# Minibinder mutations against a Sphingobacterium peptidase domain

## The starting design

The starting design is a 64-residue minibinder that rests its β-sheet against a Peptidase S24/S26A/S26B/S26C domain-containing protein from Sphingobacterium. All structures and binding effects described here are computed, and none is measured.

Target sequence: MAEHSEDNKSRIISNDLYFAEVQRMLDEGKEVRIRIKGGSMRPFIEDGDSVLLQAYRGEPLPLGSNILARHEGKYVFHRYVGRKNAQIVLAGDGNLVLRECINNSDIIAVASVHFPKNSALEINLNHSWARLRGLGWYHIRLLRRIMAKLKRLITA

Starting binder sequence: MIFYDADGNKVEIEEPYAERYNLEDYEIEKSGDEVEIDGKTYIVFALKNKKTKIYEVVFALKDA

Backbone model:
């Protein structure tokens, strides 16, 4: 139970019911637009933005795809950043530490379009550049660790 | 924002960004189950955008 997310009391209860209805519509073959809450996908997808979801049917996923999945009884919307053994590794773009390992069967949907909240733009999330940009951002924490190490060498 | 469900009951959206939904742009295709949140009764709606045919899910406060 997340106590520190924005408006989390109502959102926790609504979140389960919200995504149960989303999943029901996806199972019917419908495309569903969902609103993104919180900052876990910053800077690319902001709080209040929307994405278009399509049901995952077991197709091969390109690295860098944006995925709605179940993890430890919760719904997560994060980026596919790699594999570990037979599992898929997800990471929120705004989170430099936490990762999720899930099975393919835990995947609910793949996001195809991003609708920024204050714009008429529609951004294709499956374009190679969009995926590579997200993957590059994921690796920026490694770059910061390298920069910190170089700083120590200069001052030592 | 106020909707009428399939049975003609008046409902009001209290979701974040509820004011973004113009009734002229959407139709209610499915009225969902009732849920209670903090003593208020909500109905889960599936809204279909008339132009794009894309669906959205909203919670709307059921008129008392």

Binder strand 4 makes most of the contacts. Its Tyr55 forms backbone hydrogen bonds with target Glu31 and Arg33, and its Ile54 and Glu56 lie against the same target strand. Binder Val57, Phe59 and Val44 cover the target helix that includes Leu17 through Met25. Binder Ile37 meets target Ile13 in the preceding loop, and binder Tyr17 lies on target Arg35.

Every mutation is in the binder. Each mutant is made from, and compared with, the parent sequence, meaning the best design up to that point.

## Strand 4 and neighboring positions

The first mutant is p.Tyr21Ile + p.Tyr55His. Tyr21 has no lasting target contact, whereas Tyr55 adds packing against target Met25 and Lys30 to its backbone bonds. According to the prediction, this mutant binds worse than the parent sequence. No reliable pose emerges. The smaller, more polar histidine may cover the target less well, but the two mutations cannot be separated.

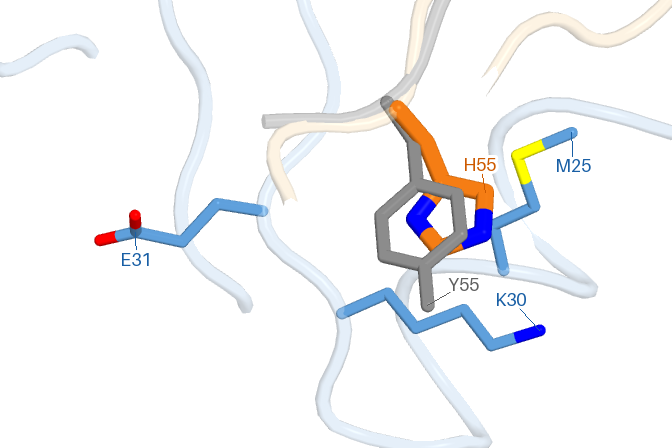
Close-up of p.Tyr55His with target Met25, Lys30 and Glu31; in close-ups the old side chain is gray, the new one orange and target residues blue. Throughout, dashed lines are the polar contacts of just the one model drawn; the text counts only contacts that most of the models share.

In p.Glu29Trp + p.Tyr55Asp, the same tyrosine is replaced along with a glutamate that only grazes target Lys30. As a result, predicted affinity decreases sharply. The binder again has no dependable placement. Losing the aromatic ring is a plausible cause, although the tryptophan may contribute.

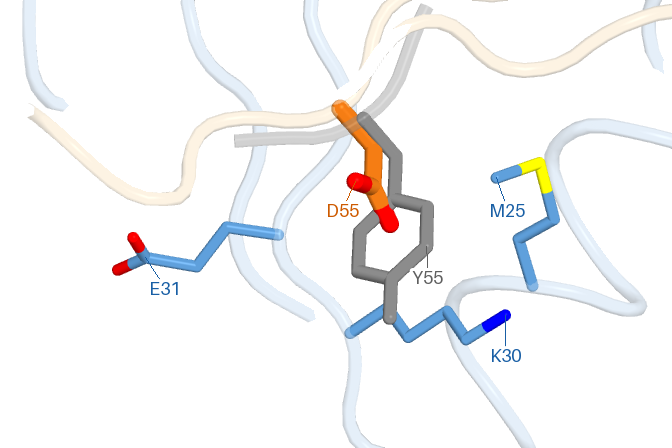
Close-up of p.Tyr55Asp with target Met25, Lys30 and Glu31.

Mutation p.Ile37Ser changes a strand 2 residue that leans on target Ile13. Provided the serine is present, the binder's hold is expected to tighten. Ser37 keeps that contact and adds a hydrogen bond to the backbone of target Ile12, while binder Arg20 is no longer close to the like-charged target Arg33. A small hydroxyl group probably suits the exposed backbone of this loop. The mutant becomes the parent sequence.

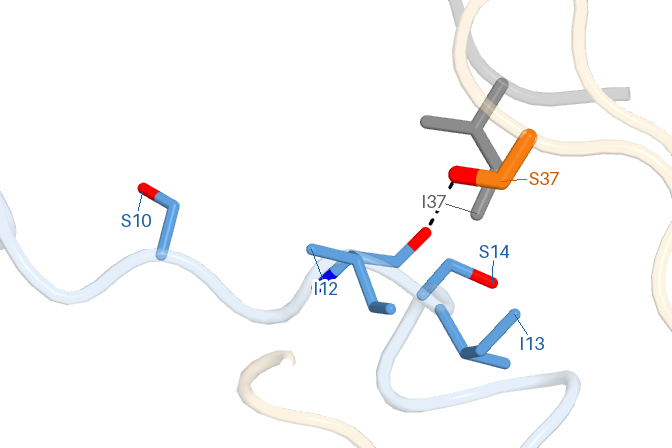
Close-up of p.Ile37Ser with target Ser10, Ile12, Ile13 and Ser14.

Consider p.Asp7Tyr + p.Val57Leu. Asp7 only brushes target Lys9, Arg11, Arg35 and Lys37, and Val57 sits on target Glu21, Val22 and Met25. Modelled affinity is neither appreciably raised nor lowered. Tyr7 lies against target Arg35 and Lys37 and hydrogen-bonds to the Arg35 backbone, and Leu57 also reaches target Tyr18. The added contacts bring no evident gain, and the parent sequence stays.

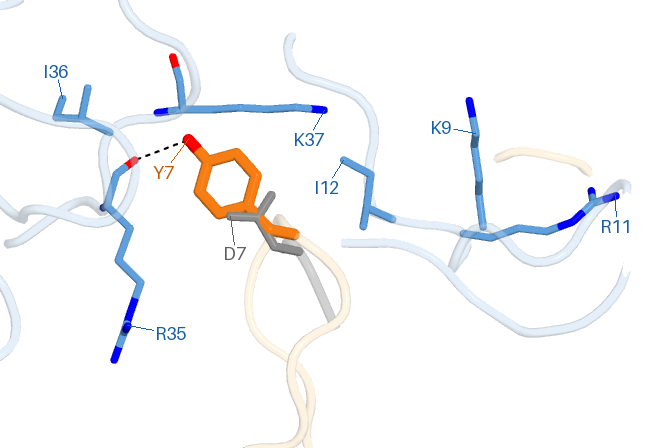
Close-up of p.Asp7Tyr with target Arg11, Arg35, Lys37 and nearby residues.

In p.Lys53Glu + p.Ile54Thr, the original lysine hardly reaches target Glu31, and the isoleucine contacts target Arg33 and Leu52. The prediction is that this mutant binds much like the parent sequence, which is kept. Glu53 makes no stable contact, and Thr54 retains only target Leu52. Threonine shares isoleucine's β-branched shape, which favors a strand and may explain the tolerance.

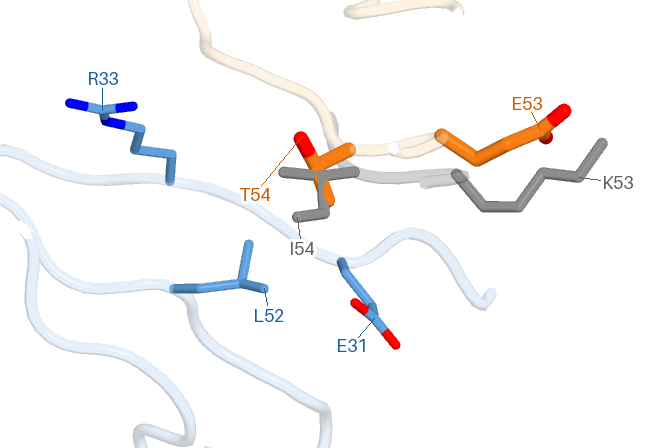
Close-up of p.Lys53Glu + p.Ile54Thr with target Glu31, Arg33 and Leu52.

## The margins of the interface

Mutation p.Asn9Glu alters a loop residue in marginal contact with target Arg35. After this change, computed affinity holds about level, and the mutation is not retained. Glu9 finds no persistent partner, so an acid placed near a basic patch does not necessarily form a salt bridge.

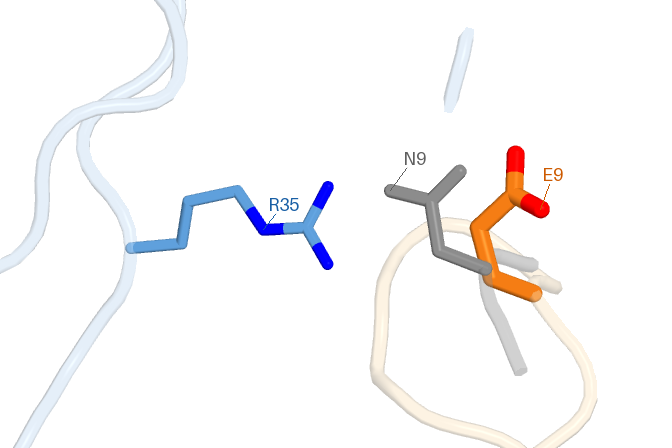
Close-up of p.Asn9Glu with target Arg35.

Mutation p.Asp7Lys reverses the charge of the aspartate that skims the target's lysines and arginines. With lysine present, the binder's grip is expected to stay about the same. Lys7 has no regular contact, the pose shifts, and binder Ser31 gains a hydrogen bond to target Arg24. Asp7 apparently contributes little in this parent sequence, which is unchanged.

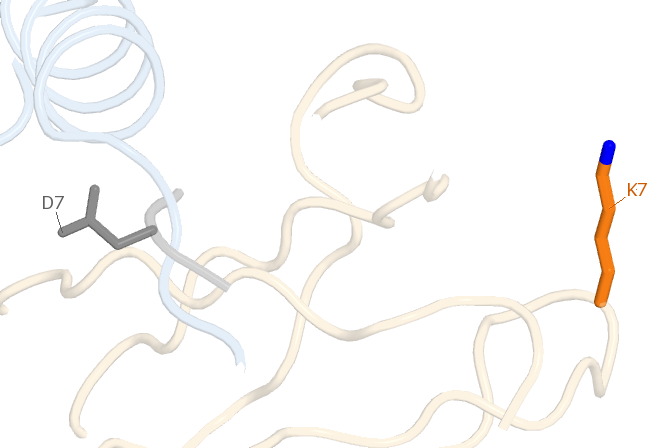
Close-up of p.Asp7Lys, with the old binder laid onto the new pose and no target residue near enough to draw.

Consider p.Ile54Leu, at the position touching target Arg33 and Leu52. Relative to the parent sequence, predicted affinity is lowered, and the mutation is dropped. Leu54 contacts only target Leu52, but so did the tolerated threonine, so losing the Arg33 contact is an insufficient explanation. The likelier difference is that leucine lacks β-branching.

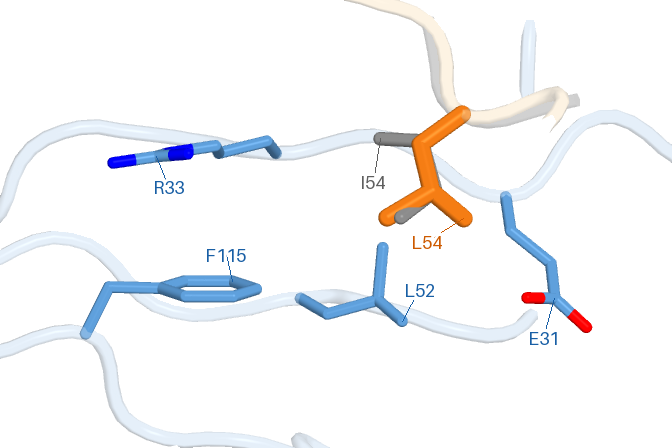
Close-up of p.Ile54Leu with target Glu31, Arg33, Leu52 and Phe115.

Mutation p.Ala18Ser affects a helix 1 residue with no sustained target contact. According to the prediction, this mutant binds better than the parent sequence, and it is carried forward. Ser18 makes no sustained contact either, so the contacts do not explain the gain.

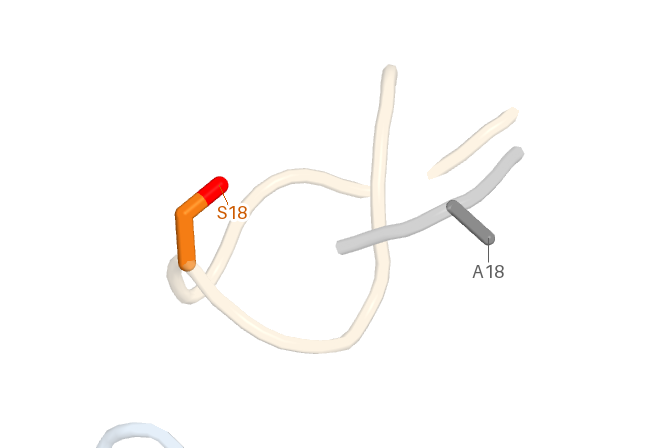
Close-up of p.Ala18Ser, with the old binder laid onto the new pose and no target residue near enough to draw.

## The sheet face

In p.Val44Arg + p.Glu56Lys, the original residues rest on target Glu21 and Arg33, respectively. As a result of the pair, modelled affinity decreases, and neither is kept. Arg44 forms a salt bridge with target Glu21 but also approaches target Arg24, and Lys56 only grazes target Met25 and Arg33. The pose shifts, costing binder Asp5 its salt bridge to target Arg35 and binder Ala6 its backbone bonds to target Ile12 and Ile13. Added positive charge near the target's arginines may outweigh the new ion pair.

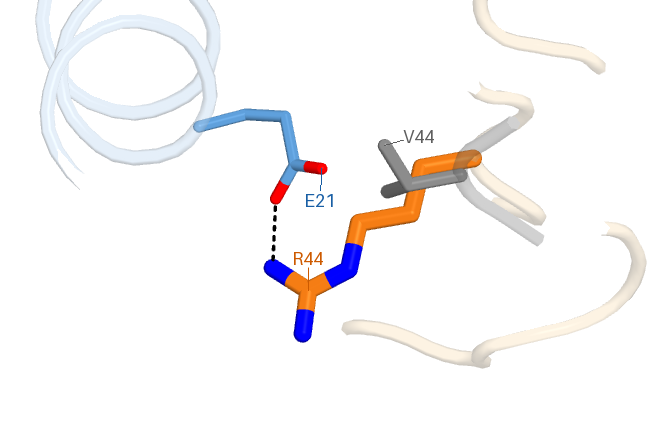
Close-up of p.Val44Arg with target Glu21.

The mutant p.Ser37His + p.Ile54Lys replaces the serine bonded to the target Ile12 backbone and the isoleucine on target Arg33 and Leu52. Provided both are present, the binder's hold is expected to loosen greatly, and the pair is discarded. No convincing pose is found. Histidine may crowd the target loop and lysine may repel target Arg33, but neither effect is isolated.

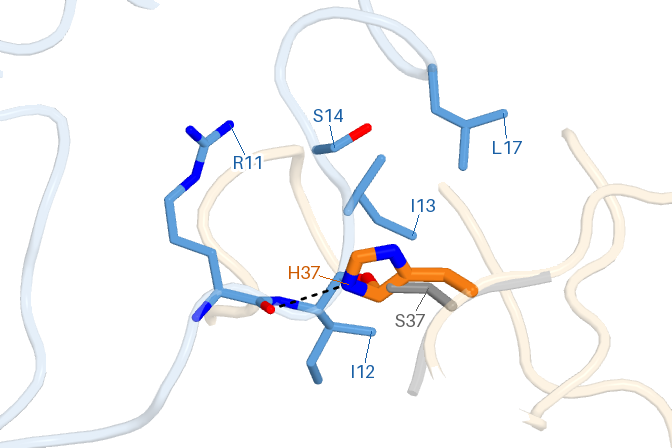
Close-up of p.Ser37His with target Arg11, Ile12, Ile13, Ser14 and Leu17.

Consider p.Asp33Asn, at a strand 2 residue in faint contact with target Glu21. Computed affinity is essentially unchanged, and the parent sequence stands. Asn33 hydrogen-bonds to target Glu21 and lies against target Arg24, and binder Val57 gains contact with Glu21. Near such opposite charges, an acid and an amide may serve about equally.

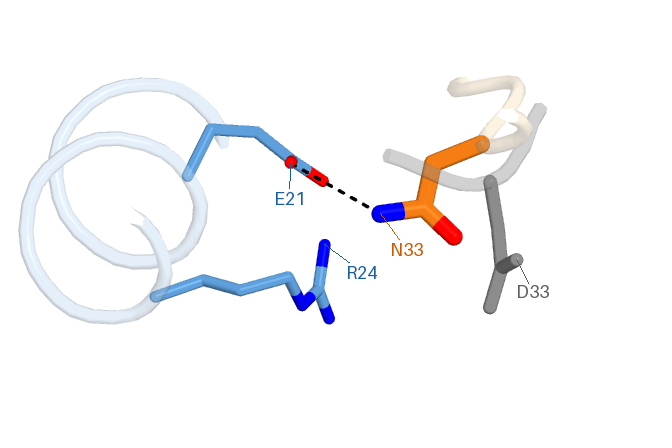
Close-up of p.Asp33Asn with target Glu21 and Arg24.

The mutant p.Ala6Glu + p.Ser37Ile changes two residues bound to the target loop. Ala6 pairs its backbone with target Ile12 and Ile13 and touches target Tyr18, while Ser37 bonds to the Ile12 backbone. The prediction has this mutant binding worse than the parent sequence, so it is set aside. In a shifted pose, Glu6 loses contact and Ile37 lies on target Leu17. The salt bridges from binder Asp5 to target Arg35 and binder Asp7 to target Arg11 disappear. This fits the earlier preference for Ser37, though Glu6 may share responsibility.

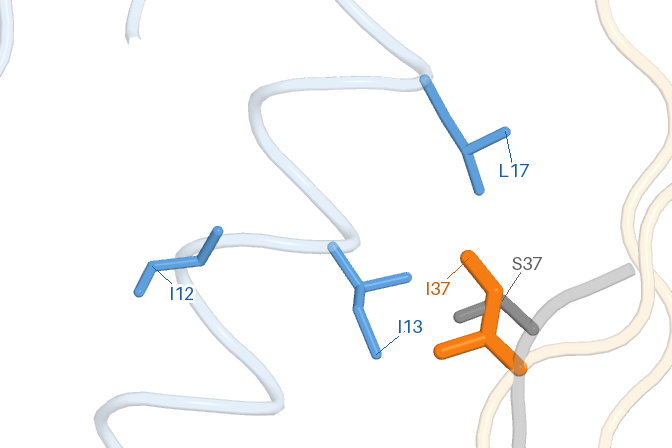
Close-up of p.Ser37Ile with target Ile12, Ile13 and Leu17.

Mutation p.Tyr42Val shortens a strand 3 side chain that covers target Ile12 and Ile13. As a result, predicted affinity decreases, and tyrosine is retained. Val42 reaches only Ile13, and binder Ala6 loses its backbone bond to that residue. The large ring probably helps hold the target loop in position for pairing.

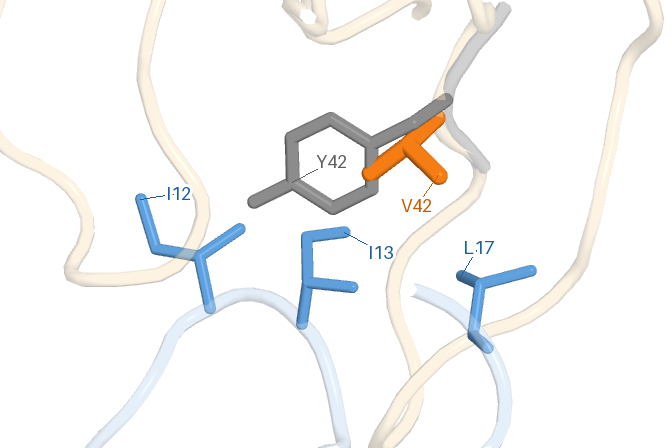
Close-up of p.Tyr42Val with target Ile12, Ile13 and Leu17.

Mutation p.Tyr55Asp now appears alone, at the residue that contacts target Met25 and Lys30 and pairs with target Glu31 and Arg33. With aspartate here, the binder's hold is expected to loosen drastically, so the parent sequence is kept. No reliable pose remains, and this time the loss belongs to position 55 alone. Aspartate offers little nonpolar surface, favors strands poorly and would lie near target Glu31, all of which could undermine the pairing.

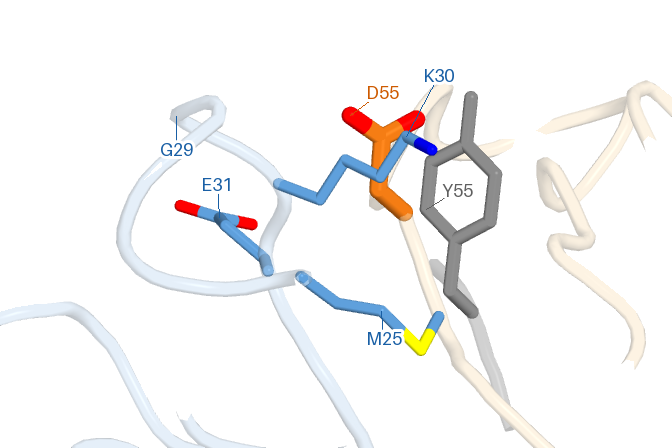
Close-up of p.Tyr55Asp, laid onto the earlier design's pose, with target Met25, Gly29, Lys30 and Glu31.

## The binder loops

Consider p.Asp7Asn. In the current parent sequence, Asp7 forms salt bridges with target Arg11, Arg35 and Lys37. Modelled affinity is lowered, and the mutation is not adopted. Asn7 only brushes target Ser10, Arg11, Ile12 and Lys37. Tyrosine and lysine were tolerated when Asp7 was hardly engaged, so the charge seems to matter once the loop sits close enough to use it.

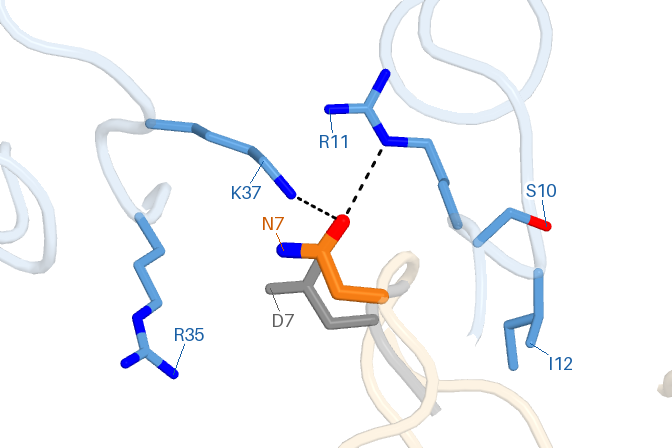
Close-up of p.Asp7Asn with target Ser10, Arg11, Ile12, Arg35 and Lys37.

In p.Lys30Pro + p.Ser31Thr, the original lysine has no consistent target contact, and the serine lightly touches target Arg24 and Met25. According to the prediction, this mutant binds better than the parent sequence and replaces it. Pro30 makes no steady contact, Thr31 grazes target Glu21 and Met25, and binder Val57 gains packing against Glu21. The pair may stiffen the end of strand 1, but these small contact changes do not clearly explain the gain.

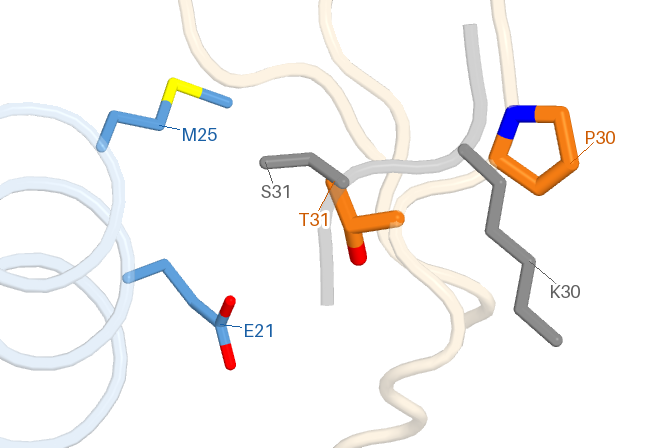
Close-up of p.Lys30Pro + p.Ser31Thr with target Glu21 and Met25.

The mutant p.Asp5Trp + p.Ala6Gln replaces the aspartate bridging to target Arg35 and the alanine that contacts target Ile12, Ile13 and Tyr18. As a result of the pair, computed affinity decreases, and the parent sequence stays. The pose shifts, neither new residue holds a contact, and binder Asp7 loses its salt bridge to target Arg11. Exchanging a paired acid for a bulky ring may displace the loop.

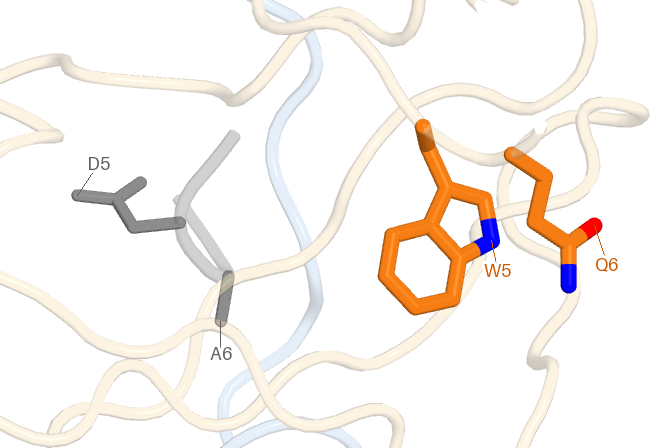
Close-up of p.Asp5Trp + p.Ala6Gln, with the old binder laid onto the new pose and no target residue near enough to draw.

In p.Ala6Gln + p.Val11Leu, the same backbone-paired alanine changes together with a valine that has no lasting target contact. Provided both are present, the binder's hold is expected to tighten, and the pair is carried forward. Gln6 preserves the backbone pairing, lies against target Arg11, Ile13 and Tyr18, and adds hydrogen bonds to target Asn15 and the Ile13 backbone. Leu11 makes no steady contact, and binder Asp7 no longer packs against target Lys37. Glutamine's reach and amide group plausibly help, which would implicate Trp5 in the previous loss, but Gln6 is never tested alone.

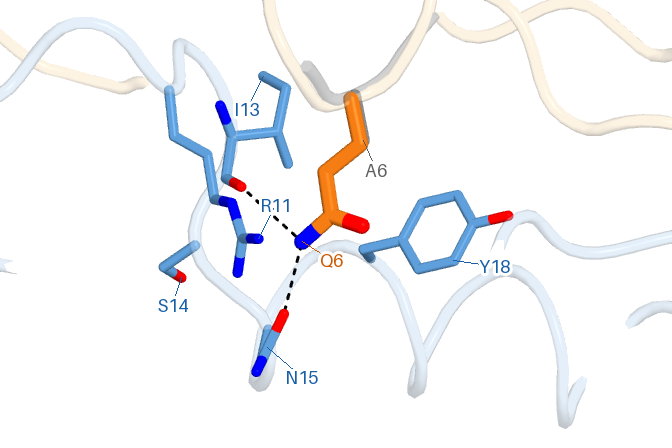
Close-up of p.Ala6Gln with target Arg11, Ile13, Ser14, Asn15 and Tyr18.

## The final design

The best design overall is p.Ala6Gln + p.Val11Leu + p.Ala18Ser + p.Lys30Pro + p.Ser31Thr + p.Ile37Ser. It is predicted to bind far better than the starting design, and its interface is modelled with confidence.

Final binder sequence: MIFYDQDGNKLEIEEPYSERYNLEDYEIEPTGDEVESDGKTYIVFALKNKKTKIYEVVFALKDA

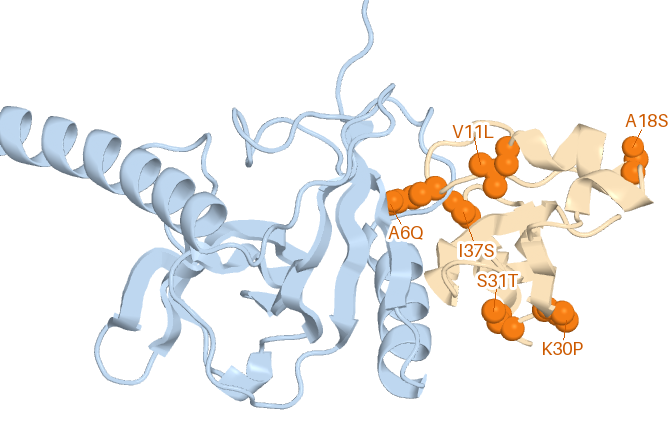
The whole final complex, with the target pale blue, the binder pale orange and side chains that differ from the start shown as orange spheres.

## What the target wants from a binder

Along the target strand at Glu31 and Arg33, the predictions favor backbone pairing, with tyrosine at binder position 55 and a β-branched residue at 54 against target Leu52. The target helix is covered by nonpolar binder residues Val35, Val44, Ala46, Val57 and Phe59, although only positions 44 and 57 are varied here.

At the target loop around Ile12 and Ile13, the predictions favor backbone hydrogen bonding and aromatic cover. Binder position 37 suits a small hydroxyl side chain and position 42 a large ring. Position 6 supplies backbone pairing and accommodates glutamine, at least alongside Asp5 and Leu11. Once this loop is engaged, an acid at binder position 7 is favored for target Arg11 and Arg35.

The predictions argue against aspartate at binder position 55, leucine at 54, valine at 42 and asparagine in place of a salt-bridged Asp7. Less certainly, because these mutations come in pairs, they disfavor bulk at 5 or 37 and positive charge at 44, 54 or 56. Extra contacts do not always raise predicted affinity, and some gains accompany changes that scarcely reach the target.